# Nanobody variants against a Nocardia recombinase protein

The target was a resolvase/invertase-type recombinase catalytic domain-containing protein from Nocardia.

Target sequence: MAEIALGYIRLDQSGSDHAGEERAIRALAERRGYREPEVLVVDRDALMPTLLLVQTIRRVGASVVIAPTREHIWTARRGLTEEVTVIVVAPEQVWERGHRWAPFGSSESGVGS

Starting nanobody, numbered sequentially rather than by an antibody scheme: AVQLQASGGGFVQPGGSLRLSCAASGFTFSSYFMGWFRQAPGKEREFVSYINSNGGFTYYADSVKGRFTISRDNSKNTVYLQMNSLRAEDTATYYCAKAPKGIVSSSRQFYDYWGQGTQVTVSS

In silico complex, binder last:
Amino acid sequence: MAEIALGYIRLDQSGSDHAGEERAIRALAERRGYREPEVLVVDRDALMPTLLLVQTIRRVGASVVIAPTREHIWTARRGLTEEVTVIVVAPEQVWERGHRWAPFGSSESGVGS
Amino acid sequence: AVQLQASGGGFVQPGGSLRLSCAASGFTFSSYFMGWFRQAPGKEREFVSYINSNGGFTYYADSVKGRFTISRDNSKNTVYLQMNSLRAEDTATYYCAKAPKGIVSSSRQFYDYWGQGTQVTVSS
């Protein structure tokens, strides 16, 4: 059985070519032998988009999330890789499930750092 | 309460055209993504198209791409589906659906309200 991929697009991270981003996700999925992916699209008004994305992963049984560029998944990357492998299309890059991310940068207190 | 009323279905010969309408009430229509789905007897409800709140982004299932056009008129609280070059395989009940704010998908699971549907029959 082909693995299930889920496409993910944040419109606030898209340029003017949203349809091209969806096509690129589907092309990558086909190239790697995934089932035709559903694509979740959110904009800046979505509440708790990372939680929605994780709930969607579990509901559809996805093992992979595919996004156009890392900007679409960057804030969610830690939660995503606890559940799935993450692939971005441009430039093509893969973070396997269980990937260990670098710690966040300097202190959130920020003052004097 | 949210209401979605789909209309415009009918009987048409292969190669013909129909335009579906979905009138919305009970929510701020211009703030939400809208979608069209269809269901043939004995099959699961399948994605047809979606459109974002201002009409700037559209997406189509491969089976209808190039033949169907989704549009909306926010002054009339209505989403449309122009269906051209109709085929027997397009025979189905067509449903309009509303997504939660800021969210749209080709998966029916993300739509929180559904219209009653309008029947499209394509037969010679």

All structures and outcomes here were computed predictions, and none was confirmed by experiment.

Variant 1. F57G+S105I edited two loops of the starting binder, the first incumbent. In CDR2, F57 had rested against the target's helical H18, while S105 in CDR3 had grazed target V39. Predicted binding was reduced, and the complex could not be modelled reliably. Losing the ring beside H18 or crowding position 105 could each have contributed.

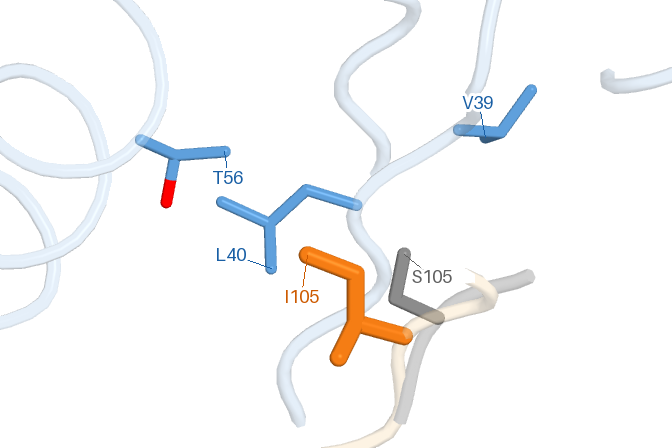
S105I near target V39, L40 and T56, with the old side chain gray, the new one orange and target residues blue. These views use one predicted model apiece and draw its polar contacts as dashes; only those that persist from model to model count as bonds in the text.

Variant 2. F33L+S105T changed two binder residues with only glancing contacts: F33 in CDR1 with target L11 and D43, and S105 with target V39. The modelled interaction became much weaker, leaving no dependable structure. Both replacements tried at 105 branched close to the backbone, which may have been awkward there, but neither was tested alone.

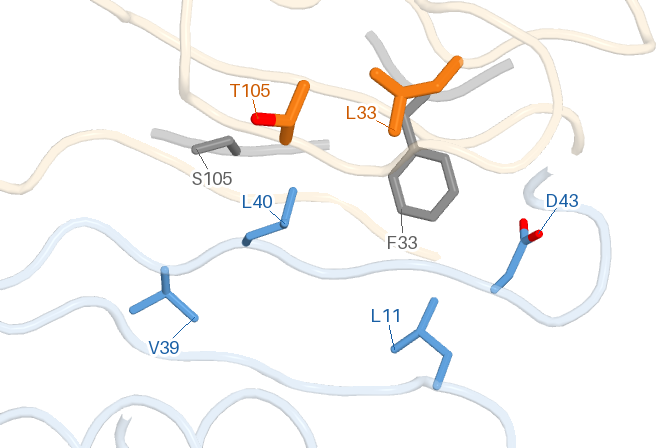
F33L+S105T with target L11, V39, L40 and D43.

Variant 3. I103M+V104K altered the middle of CDR3. Binder I103 had touched target L52, and V104 had lain against the target's strand residue V41, their backbones hydrogen-bonded. Predicted binding fell sharply, and the binder's placement became uncertain. A long, charged lysine may have disturbed the backbone pairing, although methionine could also have fitted poorly.

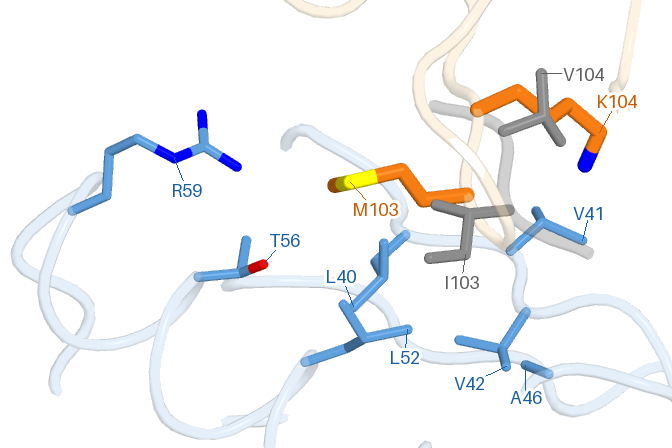
I103M+V104K among target L40, V41, V42 and L52.

Variant 4. F33K+I103F replaced the binder ring that skimmed target L11 and D43, along with the isoleucine beside target L52. The result was a much weaker modelled interaction with no trustworthy geometry. A charge near L11 and excess bulk near L52 were both plausible causes.

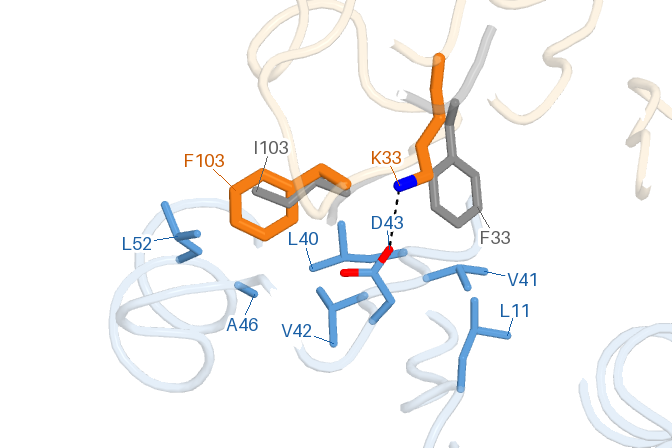
F33K+I103F with target L11, L40, D43 and L52.

Variant 5. S106T added a methyl group to a CDR3 serine that only just reached target R26. Predicted binding was essentially unchanged, so the incumbent stayed. T106 hydrogen-bonded to the backbone of target V39, binder Y50 gained a hydrogen bond to target H18, and binder Y59 met target A19. Binder K65 also came near target R23, and repulsion between these positive charges may have offset the gains.

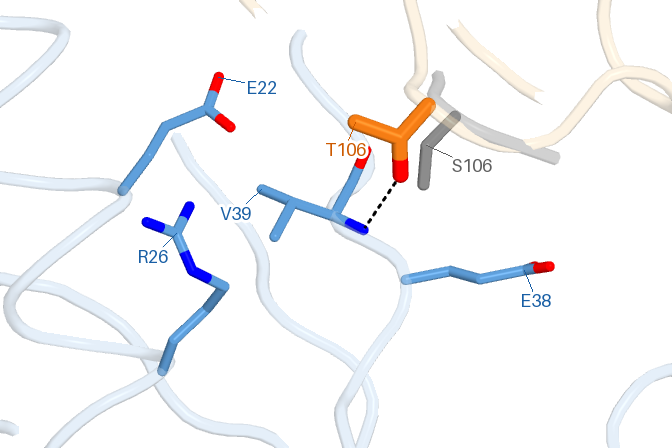
S106T beside target E22, R26, E38 and V39.

Variant 6. F110H exchanged the CDR3 phenylalanine that sat against target L40, L52 and T56. The modelled interaction weakened, and no reliable arrangement emerged. Histidine is smaller and more polar, so it probably covered this largely hydrophobic patch less well.

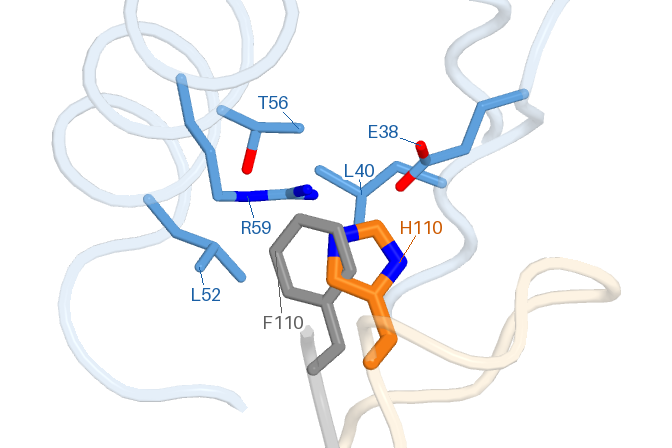
F110H facing target L40, L52 and T56.

Variant 7. S106W+Q109D edited CDR3 where S106 had brushed target R26 and Q109 had leaned on target R59. Predicted binding was greatly reduced, and the new contacts could not be trusted. Tryptophan may have been too large, or aspartate may have been repelled by nearby target E38.

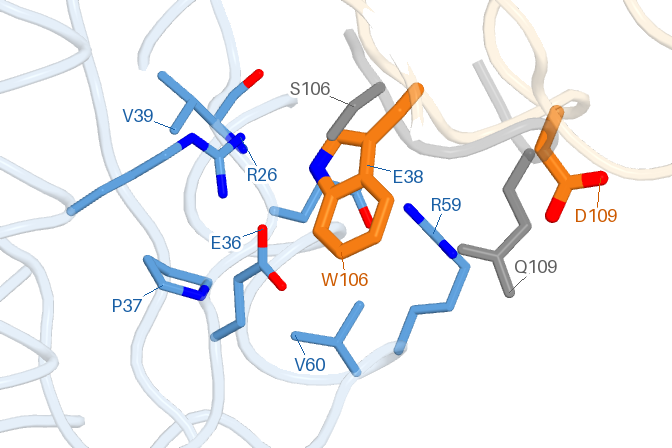
S106W+Q109D near target R26, E38, R59 and V60.

Variant 8. G102L gave a side chain to the CDR3 glycine whose backbone hydrogen-bonded to that of target D43, a loop residue. Predicted binding declined, with no convincing placement of the binder. Glycine fits tight spaces and adopts backbone angles that other residues resist, and leucine may have sacrificed either advantage.

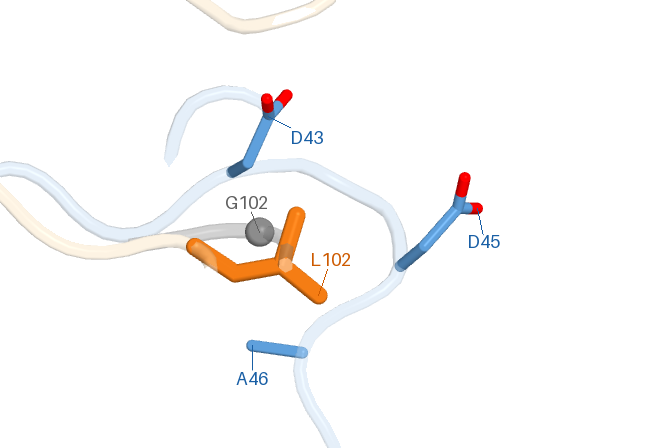
G102L next to target D43, D45 and A46.

Variant 9. K101A shortened the CDR3 lysine that had lain against target D45. Predicted binding improved, and this variant became the incumbent. A101 had no persistent target contact, but CDR2 residues N52 and S53 formed hydrogen bonds to target D43, with S53 using both backbone and side chain. The benefit may therefore have been indirect, through a shift in how CDR2 met the target.

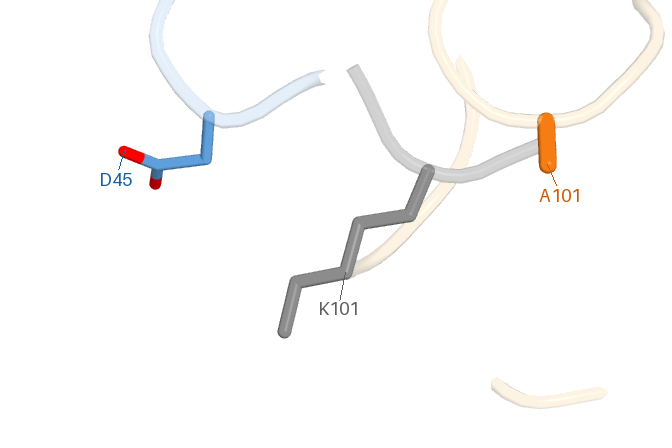
K101A beside target D45.

Variant 10. V104T+Q109R was made on the K101A incumbent, where binder V104 paired with target V41 and Q109 no longer held a steady contact. The modelled interaction became much stronger, and both edits were carried forward. T104, similar in shape to valine, kept the backbone hydrogen bond and packing with V41. R109 formed a salt bridge with target E38, lay against target V60 and made a backbone hydrogen bond to target R59. Binder Y50 and Y59 engaged target H18 and binder F110 reached E38, while the CDR2 bonds to target D43 disappeared. Arginine's length and charge offered the likeliest explanation, but neither edit was isolated.

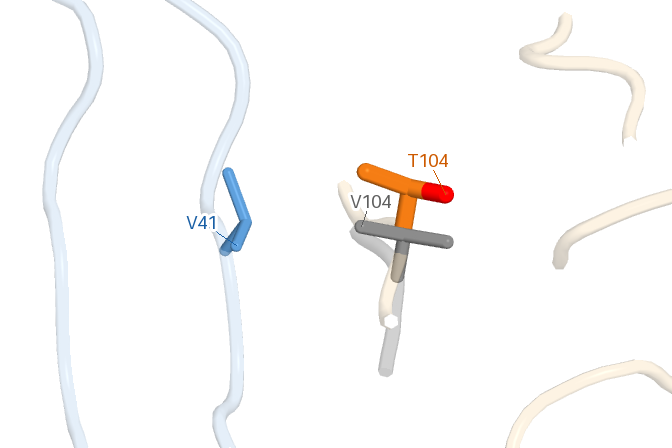
V104T against target V41.

Variant 11. G102D placed an acid at the binder glycine paired with target D43. Predicted binding dropped steeply. D102 kept the backbone bond and touched target A46, but binder R109 and F110 both lost contact with target V60. Repulsion from target D43 and D45 may have compounded the difficulty of fitting any side chain here.

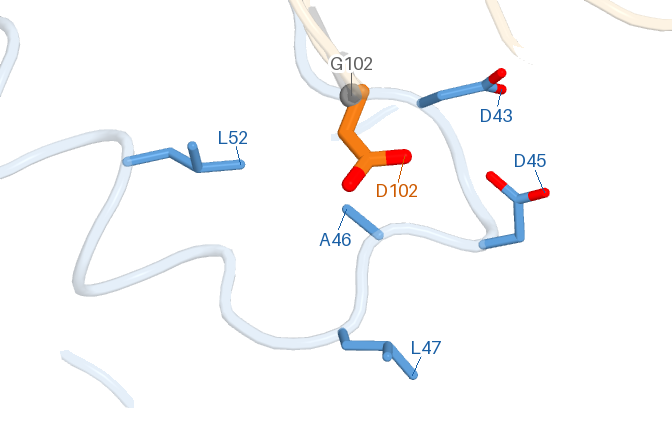
G102D among target D43, D45, A46 and L47.

Variant 12. S106R replaced a binder serine that, in this incumbent, hydrogen-bonded to target R26. The modelled interaction grew weaker. R106 sat close to R26, so the edit probably traded a favorable polar contact for repulsion between two arginines.

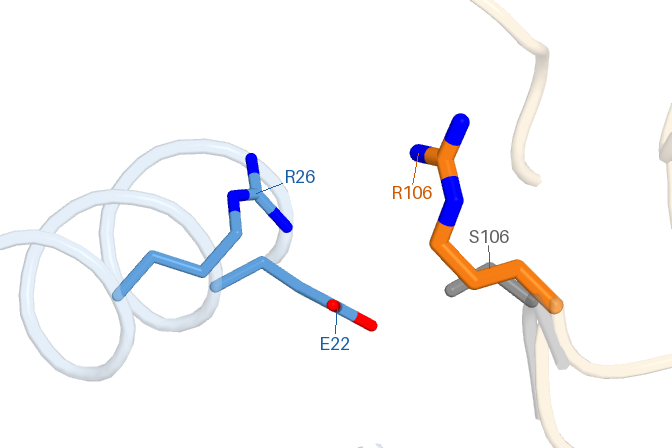
S106R near target E22 and R26.

Variant 13. F33R+F110Q removed two binder rings: F33 had rested on target D43, and F110 had covered target E38, L40, T56 and V60. A large reduction in predicted binding followed, without a credible model of the complex. As with F110H, a polar residue probably suited that patch poorly, though arginine at 33 may have shared responsibility.

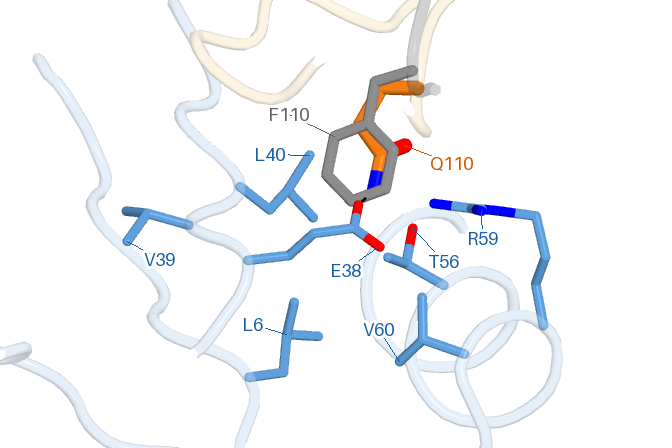
F110Q with target E38, L40, T56 and V60.

Variant 14. I103E+R109A changed the binder isoleucine lying against target L40 and L52 and the arginine engaging target E38, R59 and V60. The modelled interaction weakened greatly. E103 retained only L40, A109 scarcely reached E38, and binder F110 lost V60, although binder F33 gained target L11. Removing the salt bridge and putting a charge among leucines were both likely costs.

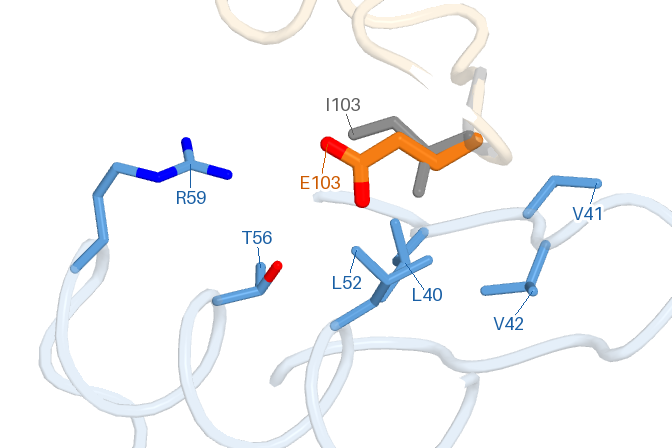
I103E near target L40, V42, L52 and T56.

Variant 15. F33Y+G102H edited two binder residues that met target D43, F33 through packing and G102 through its backbone. Predicted binding was reduced. Y33 added a hydrogen bond to D43, and H102 kept the backbone bond while touching target D45 and A46, but binder I103 lost target L52. Accommodating histidine may have displaced CDR3 enough to outweigh the additions.

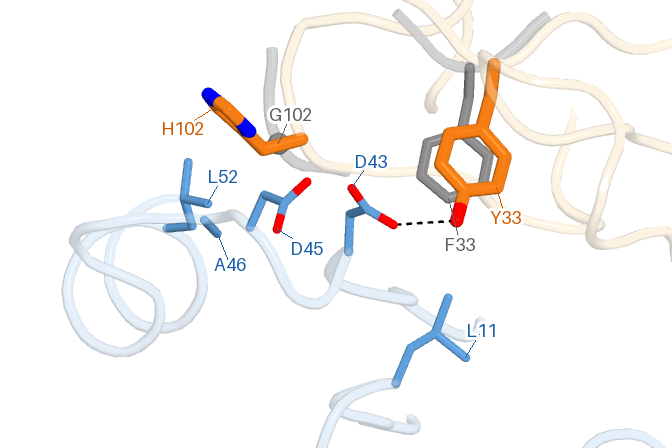
F33Y+G102H with target L11, D43, D45 and A46.

Variant 16. G102A added just a methyl group where the binder backbone met target D43. Predicted binding fell substantially. A102 preserved that bond and touched target A46. Binder N52 and S53 regained D43 and binder F33 reached target L11, but binder F110 lost target L40. These contacts did not readily explain so large a loss, which suggested a need for glycine's backbone freedom.

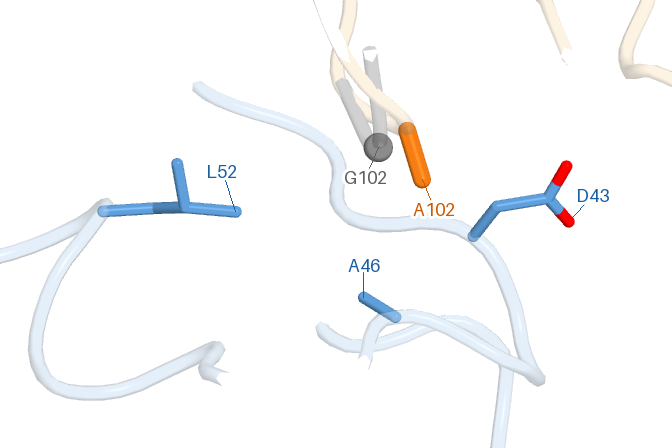
G102A beside target D43, A46 and L52.

Variant 17. F57I+A101K replaced the CDR2 ring lying against target L11 and H18 and restored lysine where binder A101 had grazed target L52. The modelled interaction strengthened, making this the incumbent. I57 kept both contacts, and K101 again met target D45. Binder F33, Y50 and Y59 gained contacts with target L11, H18 and R26, respectively, while binder Y59, I103 and F110 lost theirs with target H18, L40 and E38. Since removing this lysine had helped earlier, either isoleucine supplied the gain or lysine's effect depended on the surrounding edits.

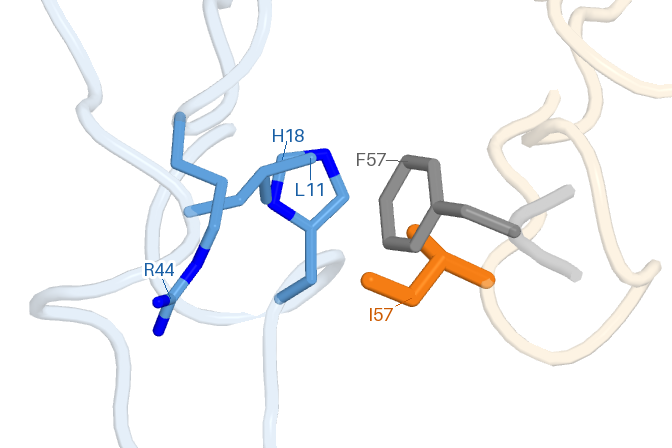
F57I near target L11, H18 and R44.

Variant 18. G102K+I103V changed the binder glycine bonded to target D43 and its neighbor, which touched target L52. Predicted binding was sharply reduced. K102 kept the backbone bond and formed a salt bridge with target D45, and V103 touched target L40 and L52. Despite some other gains, binder Y50, I57 and Y59 lost contacts with target E22, H18 and R26, respectively. Replacing glycine may have shifted the binder against that helix, though valine's part was unresolved.

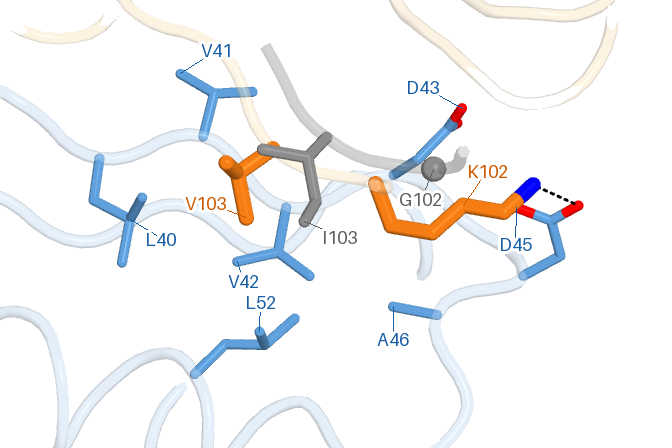
G102K+I103V among target L40, D43, D45 and L52.

Variant 19. T58R lengthened a CDR2 residue that had only a marginal contact with target H18. Predicted binding stayed about level, and the edit was not kept. R58 found no lasting partner on the target, suggesting that this side chain contributed little to the interface.

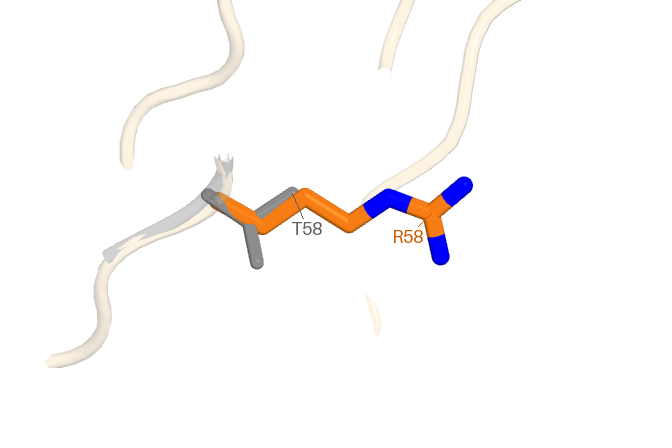
T58R, with no target residue close enough to be drawn.

The best design overall was variant 17, which differed from the start by F57I+V104T+Q109R, position 101 having returned to lysine. Its predicted binding was much improved over the start, and its interface was modelled with confidence.

Final sequence: AVQLQASGGGFVQPGGSLRLSCAASGFTFSSYFMGWFRQAPGKEREFVSYINSNGGITYYADSVKGRFTISRDNSKNTVYLQMNSLRAEDTATYYCAKAPKGITSSSRRFYDYWGQGTQVTVSS

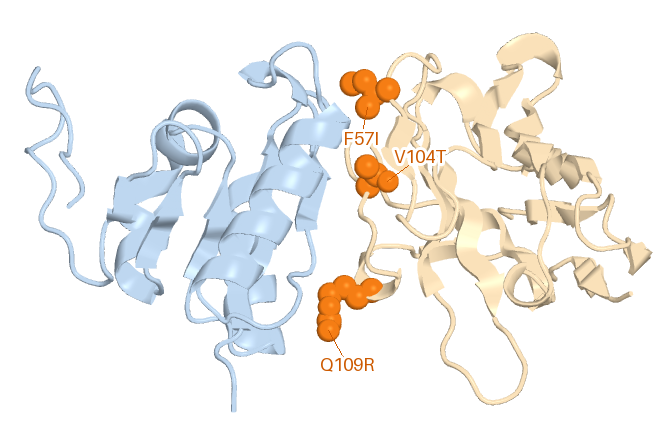
The whole final complex, with the target pale blue, the binder pale orange and the side chains of F57I+V104T+Q109R as orange spheres.

The predictions favored a binder whose CDR3 ran along the target from V39 to D43, hydrogen-bonding to its backbone. That meant glycine at binder position 102, a compact threonine or valine at 104 and serine at 105. Hydrophobic I103 and aromatic F110 covered the target's L40, L52 and T56 patch. The best designs also carried arginine at 109 to reach target E38 and a small, uncharged hydrogen-bonding residue at 106 beside target R26. Outside CDR3, nonpolar F33 and I57 met target L11, while binder Y50 and Y59 offered hydrogen bonds to target H18, E22 and R26. The preference at binder position 101 remained unsettled.

The predictions most consistently disfavored replacing binder G102, even when the substitute added contacts. They also went against polar residues at 110 and positive charge at 106. Variants that altered binder F33, I103 or S105, put lysine at 104, or placed aspartate or alanine at 109 all had reduced predicted binding, but those edits came in pairs, so each warning was less certain.